# Reshaping a minibinder for a DUF3224 protein

Target, a DUF3224 domain-containing protein from a Chloroflexota bacterium (possibly one domain of it): MLGEMIGEFHGKSTGMRVLPGDDYRYVKIEISYMSQGTLLGEPAQDMGTLETFERLPGQTYGSGQGMLFGAGGGVIYNQHGIGTMSGEGMSSHVMFSAACQAPTDGPLARLNSILIVGEQDIDAEGNITTRLYEWK

Starting minibinder, 77 residues: MSLLLFRVLLWHAKKYQKGEGTPEERAERLRQIKRLVAASASGDEARELVRRVRRMVPNPKPEVLEAMEEGLEVAES

Modelled complex:
């Protein structure tokens, strides 16, 4: 079940490119992104890279790594998720999970002991809104 | 038709239309446009991809049209 929201970020994709590879079942796309927002009540920035491919018509699987920077220091995370592309233009909805390696002390330390789940909405213009929750 | 390819193609086309980026970045967008059209599973899928993008990008710059046509030639060969 979802707990209270622990973070909210707004951002954009900063790059998209076809990846080289030898798996001809799928075309893999590298997506990079940057965003700004709040994490555990403090200002934070997020940047990361994910690999994605269309595993079912209109549905993507993605996985990647990112970094969060805030008042309590830096956090590294890995994420995995599914996205549903819908409507017109670039609109989509993504559901994902993330695990963090955060500083062992200070306001971000509890991120080491929880699993984050999140939702990401991308509008027709490519603006990204991300909401993070503690899985409980 | 792959919605992921459509989406990435649309991303590059719209960015090129806005004129953002250095000359090198703009040239790379055109290369990606060609590659994305060429990556379609068949010529028919490539044509549908281009048709949908053209509906979403009114008055595309000639370079974008050329890159898409080049990709079609690859997909249909």
């Amino acid at each position: 079940m979802l707990g209270e929201m622990i973070g909210e970020f707004h951002g954009k994709s900063t790059g998209m490119r076809v990846l080289p590879g030898d798996d001809y079942r799928y075309v893999k796309i590298e997506i990079s992104y940057m965003s700004q927002g709040t994490l555990l009540g403090e200002p934070a920035q997020d940047m990361g890279t994910l690999e994605t491919f269309e595993r079912l018509p209109g549905q993507t699987y993605g996985s990647g790594q990112g970094m969060l920077f805030g008042a309590g220091g830096g956090v590294i995370y890995n994420q995995h998720g599914i996205g549903t592309m819908s409507g017109e233009g670039m609109s989509s909805h993504v559901m994902f999970s993330a695990a963090c390696q955060a500083p062992t002390d200070g306001p971000l330390a509890r991120l080491n002991s929880i699993l984050i789940v999140g939702e990401q909405d991308i509008d027709a213009e490519g603006n990204i809104t991300t909401r993070l929750y503690e899985w409980k | 038709m792959s919605l992921l390819l459509f989406r990435v193609l649309l991303w590059h086309a719209k960015k090129y239309q806005k004129g953002e980026g250095t000359p090198e970045e703009r040239a790379e967008r055109l290369r990606q446009i060609k590659r994305l059209v060429a990556a379609s599973a068949s010529g028919d899928e490539a044509r549908e991809l281009v048709r949908r993008v053209r509906r979403m990008v009114p008055n595309p710059k000639p370079e974008v049209l050329e890159a898409m046509e080049e990709g079609l030639e690859v997909a249909e060969s």

The site spans target strands carrying Ser13 to Val18, Ile29, Thr52 to Glu54, Thr60 and Met85, plus loops around Val27 and Met90. The binder meets it mainly through helix 1, with help from helix 2.

All structures and binding effects here are computed, not measured. Each variant is compared with the parent, the best design so far. Residues belong to the binder unless assigned to the target.

## Helix 1 and its neighbors

Q: Leu4 sits among target Ile29, Thr52, Phe53, Glu54, Thr60 and Met85, while Trp11 covers target Ser13, Thr14 and Met16. What does Leu4→Phe/Trp11→Tyr do?

A: It scores below the parent, and the binder cannot be placed reliably. A rigid ring may fit leucine's niche poorly, though either change could be responsible.

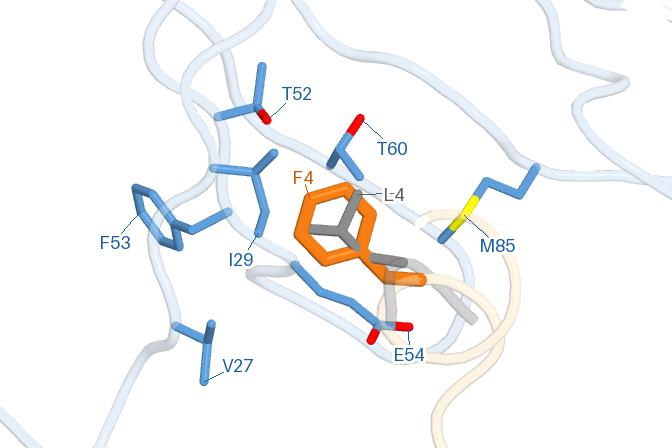
Leu4→Phe, with the old side chain gray, the new one orange, and target residues including Ile29, Phe53 and Met85 blue. Throughout, dashed lines are the polar contacts of just the one model drawn; the discussion ignores those that don't recur across predictions.

Q: Leu3 and Leu4 both touch target Met85 and hydrogen-bond through their backbones to target Glu54. How does Leu3→Val/Leu4→Gln fare?

A: The calculation disfavors it and leaves the binding geometry uncertain. Burying a polar amide in leucine's place is one plausible cost.

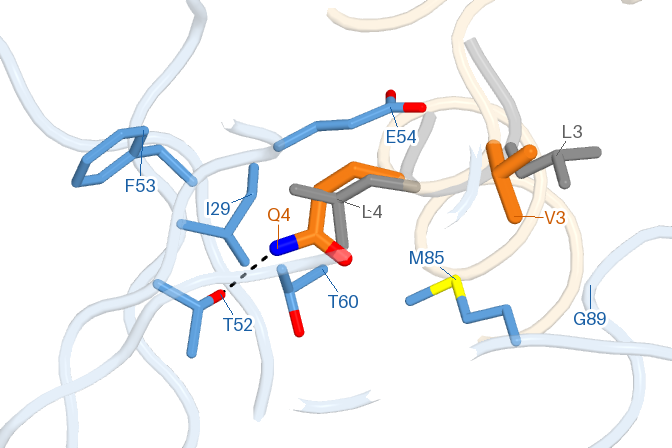
Leu3→Val/Leu4→Gln beside target Ile29, Glu54 and Met85.

Q: Arg7 lies against target Met85 and Met90, hydrogen-bonding to the latter's backbone. Glu28, in helix 2, has no steady contact. What about Arg7→Lys/Glu28→Asp?

A: The pair is predicted to boost binding and is carried forward. Lys7 still touches both methionines and bonds to the backbone of target Ser86, Gly89 and Ser91, while Asp28 forms a salt bridge with target Arg17. Either polar gain could explain the result.

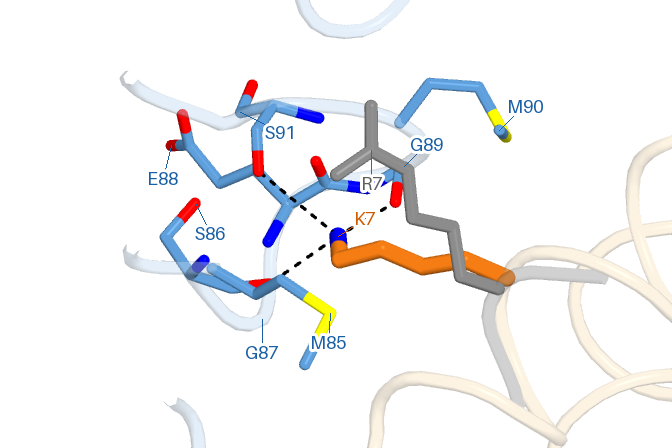
Arg7→Lys beside target Met85 to Ser91.

Q: Val8 rests on target Met16 and Ile29, and Trp11 now spans target Ser13 to Met16 and Met90. Where does Val8→Thr/Trp11→Tyr rank?

A: It ranks lower. Thr8 keeps valine's partners, but its hydroxyl probably suits them less. Tyr11 bonds to the backbone of target Gly15 while losing target Ser13 and Thr14.

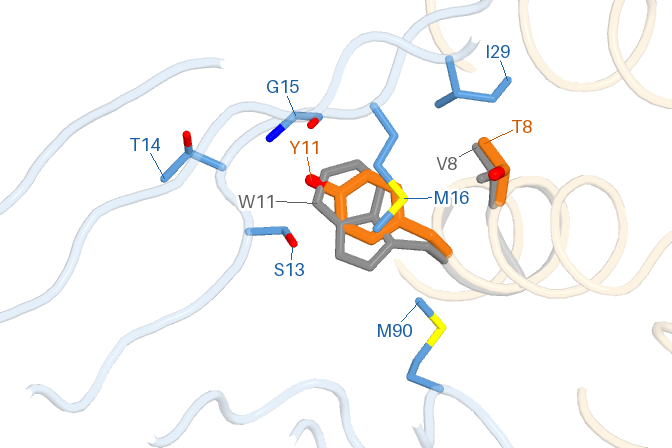
Val8→Thr/Trp11→Tyr near target Gly15, Met16 and Ile29.

Q: Ser2, just before helix 1, hydrogen-bonds to target Glu54. Leu3 touches target Met85, and Val8 meets target Met16 and Ile29. What follows from Ser2→Arg/Leu3→Arg/Val8→Ile?

A: This variant scores far below the parent, with no dependable placement. Adjacent arginines may disturb the start of the helix, or isoleucine may crowd its neighbors.

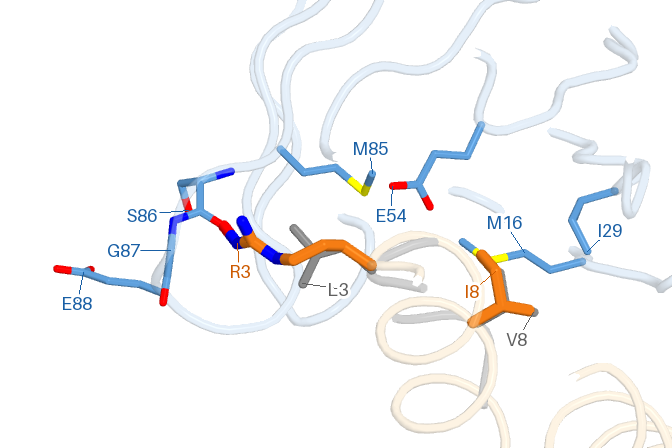
Leu3→Arg/Val8→Ile with target Met16, Ile29, Glu54 and Met85.

## Helix 3

Q: Neither Glu45 nor Leu49, both in helix 3, steadily touches the target. Does Glu45→Ala/Leu49→Met matter?

A: It is predicted to be helpful, and both changes join the parent. Neither new residue makes steady contact, and Asp28 loses its salt bridge, so the contacts do not explain the gain.

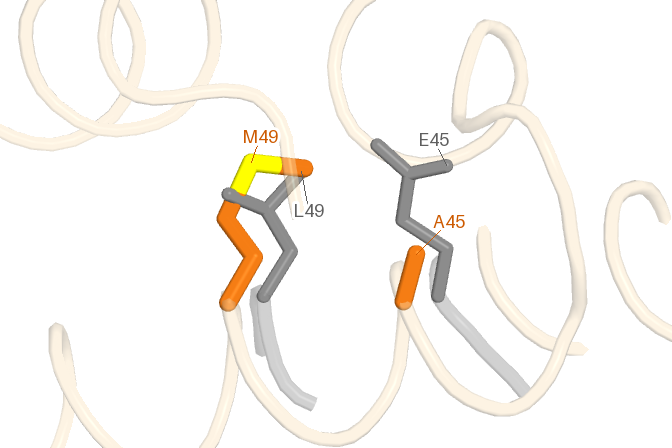
Glu45→Ala/Leu49→Met, with no target residue close enough to draw.

## The contact face of helices 1 and 2

Q: Ser2 bonds to target Glu54, and Trp11 covers target Ser13 to Met16 and Met90. How about Ser2→Lys/Trp11→Gln?

A: The pair is predicted to diminish binding. Lys2 touches target Glu54 without the hydrogen bond, Gln11 reaches only the target's Met16 and Met90, and Leu10 loses target Gly89. The missing bond and reduced strand coverage may both count.

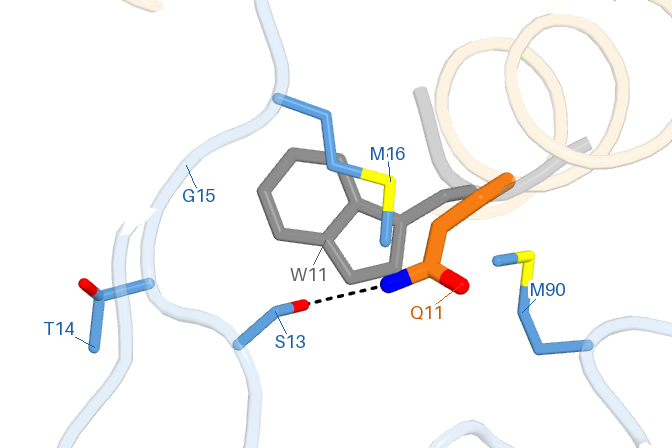
Trp11→Gln over target Ser13 to Met16 and Met90.

Q: Leu5 leans on target Val27, while Arg55 in helix 3 has no steady contact. What does Leu5→Ile/Arg55→Val bring?

A: It ranks lower. Ile5 retains its partner, Lys7 replaces Leu10 against target Gly89, and Trp11 loses target Ser13. Both new residues branch next to the backbone, which may weaken their helices.

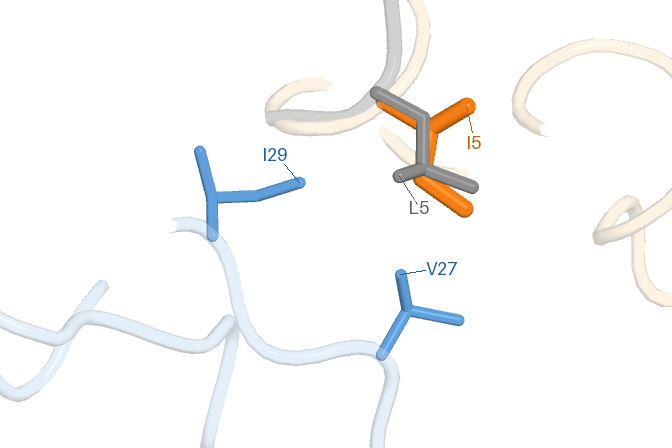
Leu5→Ile near target Val27 and Ile29.

Q: Leu10 touches target Gly89, and Ala39 in helix 2 touches target Val27. What happens with Leu10→Asn/Ala39→Val?

A: It is predicted to be harmless, ranking about level, and the parent stays. Asn10 only grazes target Met90, and Val39 keeps its partner. Gains elsewhere, such as Phe6 meeting target Met90, may offset losses, such as Lys7's bond to target Gly89.

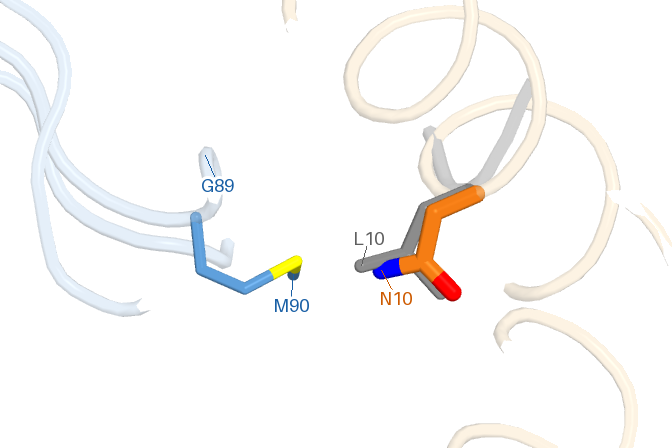
Leu10→Asn beside target Gly89 and Met90.

Q: With Ser2 bonded to target Glu54 and Val8 against target Met16 and Ile29, how does Ser2→Arg/Val8→Trp score?

A: It scores far below the parent, and no trustworthy complex emerges. Tryptophan is probably too large for valine's space, though replacing serine may also contribute.

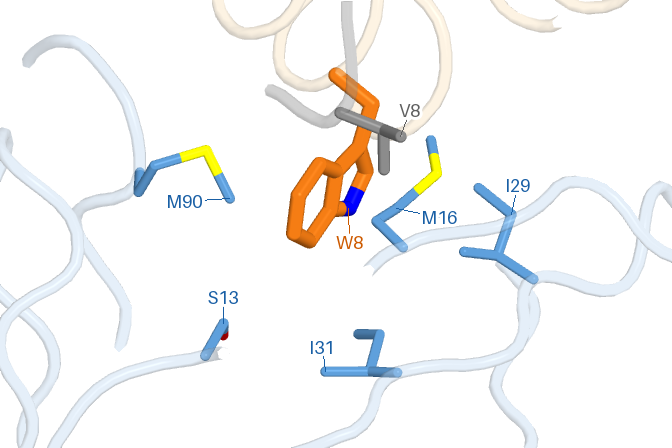
Val8→Trp among target Met16, Ile29 and Ile31.

Q: Leu3 contacts target Glu54 and Met85, and Leu5 meets target Val27. Gln32, in helix 2, touches target Arg17 and bonds to the backbone of target Val18. What about Leu3→Met/Leu5→Val/Gln32→Met?

A: The calculation disfavors it. Met3 adds target Ser86 and Val5 keeps its partner, but Met32 merely brushes target Val18, which Leu36 no longer touches. Losing glutamine's hydrogen bond is a likely cost.

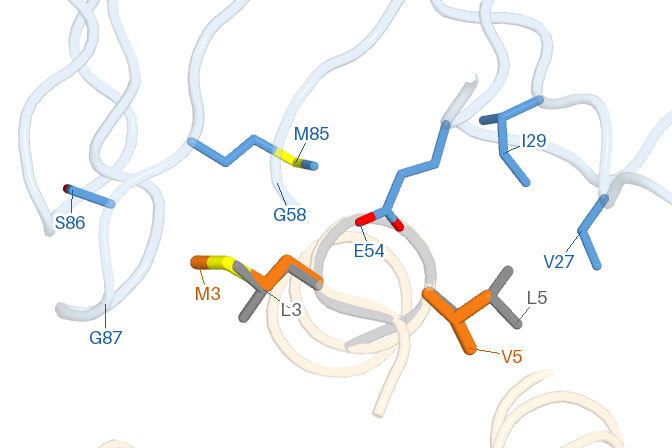
Leu3→Met/Leu5→Val with target Val27, Glu54, Met85 and Ser86.

Q: Leu4 fills the niche by target Ile29 and Phe53, while Gln32 holds target Arg17 and Val18. Where does Leu4→Asn/Gln32→Val land?

A: It ranks far lower, with its position on the target unresolved. Plausibly both sites are mismatched: asparagine is polar in a greasy niche, and valine's side chain cannot hydrogen-bond.

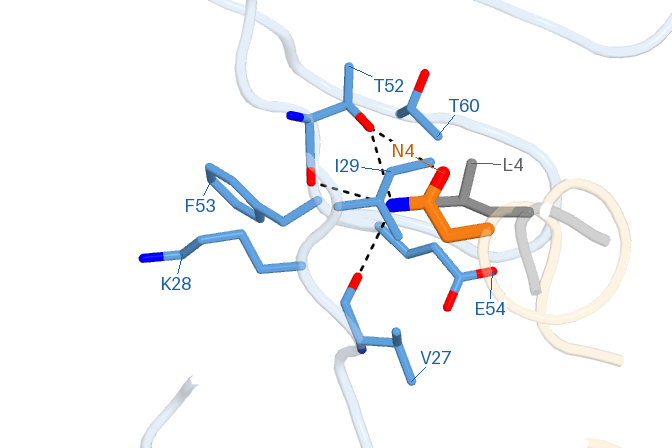
Leu4→Asn among target Ile29, Thr52, Phe53 and Glu54.

Q: Trp11 spans target Ser13 to Met16 and Met90, and His12 bonds to the backbone of target Met16. What does Trp11→Phe/His12→Asn do?

A: It scores above the parent and replaces it. Phe11 covers the same strand without target Met90, Asn12 preserves the hydrogen bond, and Leu3 gains target Ser86. Smaller side chains may do these jobs with an easier fit, though their effects cannot be separated.

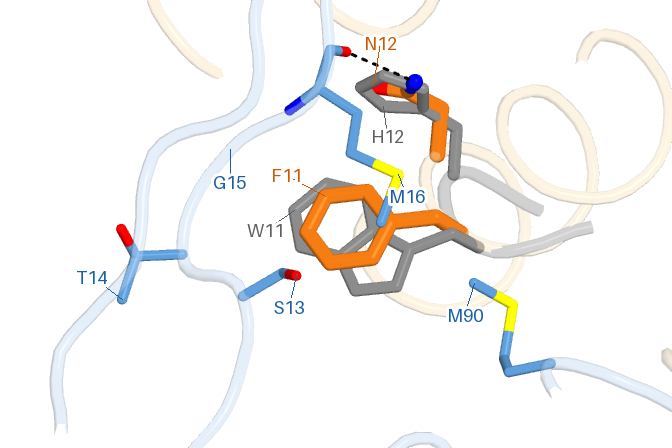
Trp11→Phe/His12→Asn along target Ser13 to Met16.

## The target's Met90 loop and the interface rim

Q: Lys7 touches target Met85 and Met90 and bonds to the backbone of target Ser86, Gly89 and Ser91. Ser40, in a loop, and Asp44, in helix 3, lack steady contacts. How does Lys7→Arg/Ser40→Ala/Asp44→Ala fare?

A: It is predicted to be harmful. Arg7 adds hydrogen bonds to target Met90 and Ser92, but Leu3 loses target Ser86, and Leu10 loses target Gly89 and Met90. The lost packing may outweigh the new bonds.

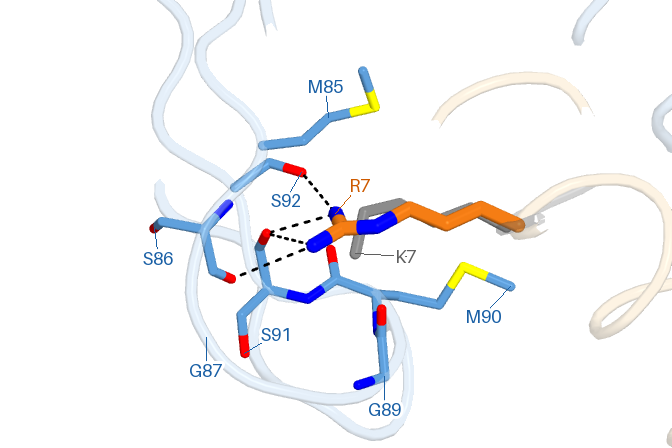
Lys7→Arg beside target Met85, Met90 and Ser92.

Q: Starting again with Lys7 on the target loop and Ser40 without a steady partner, what about just Lys7→Arg/Ser40→Ala?

A: This also scores below the parent. The same contacts come and go, so the setback does not require the Asp44 change.

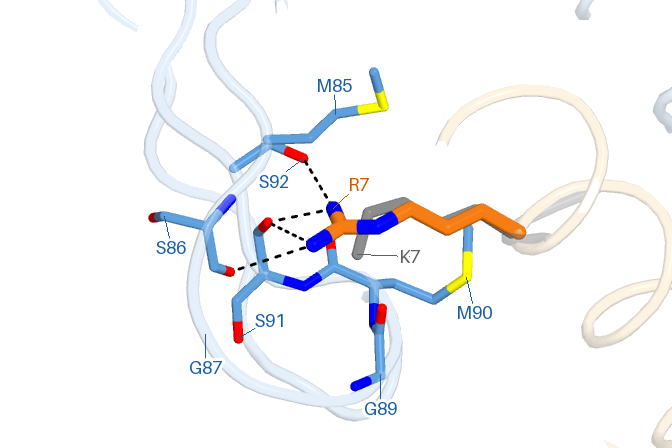
Lys7→Arg near target Ser86, Gly89 and Ser91.

Q: Arg29, in helix 2, has no steady contact, unlike the loop-bound Lys7. Where does Lys7→Arg/Arg29→Phe rank?

A: It ranks lower. Phe29 finds no steady partner, and Arg7 again gains bonds as Leu3 and Leu10 lose contacts. The repetition suggests that this arrangement of arginine is costly.

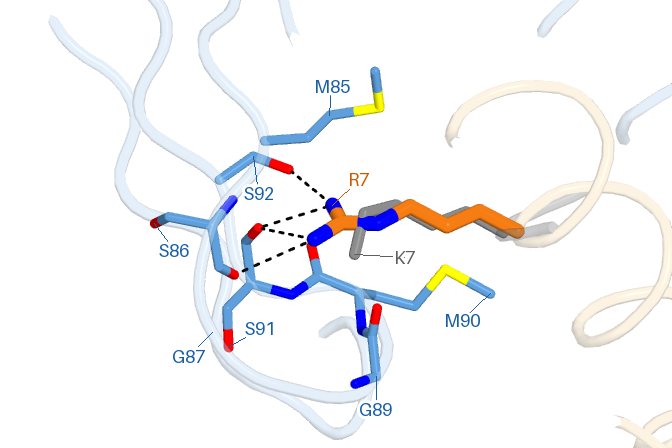
Lys7→Arg facing target Gly89 to Ser92.

Q: Leu36, in helix 2, rests on target Val18, with Lys7 and Arg29 placed as before. What does Lys7→Arg/Arg29→Phe/Leu36→Ala do?

A: It is favored by the calculation and becomes the parent. Only Leu36→Ala separates it from the previous variant, so that change earns the credit in this setting. Ala36 hardly reaches target Val18, but Arg35 now does, and Ala39 meets target Val27 as Leu5 lets go. Arg7 bonds to the loop backbone without target Ser92, and Leu10 keeps its contacts. The smaller side chain may let helix 2 settle differently.

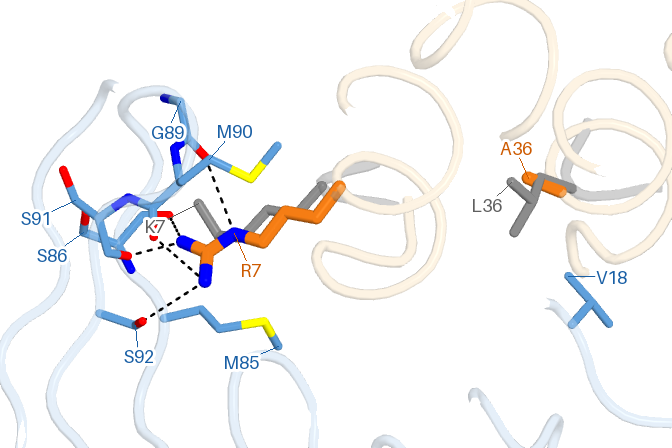
Lys7→Arg/Leu36→Ala with target Val18, Met85 and Met90.

## The whole interface

That variant is the best overall, ranking far above the start with a confidently predicted interface. It carries Trp11→Phe/His12→Asn/Glu28→Asp/Arg29→Phe/Leu36→Ala/Glu45→Ala/Leu49→Met, with position 7 back at arginine.

Final sequence: MSLLLFRVLLFNAKKYQKGEGTPEERADFLRQIKRAVAASASGDAAREMVRRVRRMVPNPKPEVLEAMEEGLEVAES

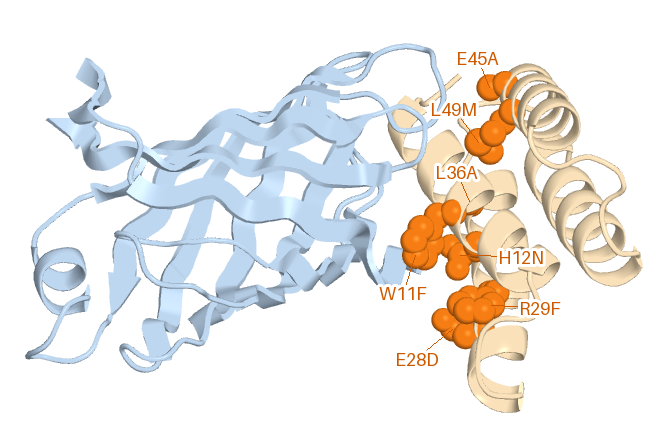
The final complex, with the target pale blue, the binder pale orange and side chains that differ from the start as orange spheres.

The predictions favor a nonpolar stripe along helix 1: Leu4 in the niche by target Ile29 and Phe53, compact Val8 against target Met16 and Ile29, and aromatic Phe11 over target Ser13 to Met16. Around it they favor polar partners: Ser2 for target Glu54, Asn12 and Gln32 for the backbone of target Met16 and Val18, and possibly Asp28 for target Arg17. A long, positive side chain at position 7 suits the target's Met90 loop, with arginine coming out ahead only alongside a small residue at position 36.

Variants with polar or aromatic residues at position 4, polar or larger ones at 8, long positive ones at 2, or nonpolar ones at 32 all rank lower. Those changes always come with others, so the blame is inferred, but the predictions favor avoiding them.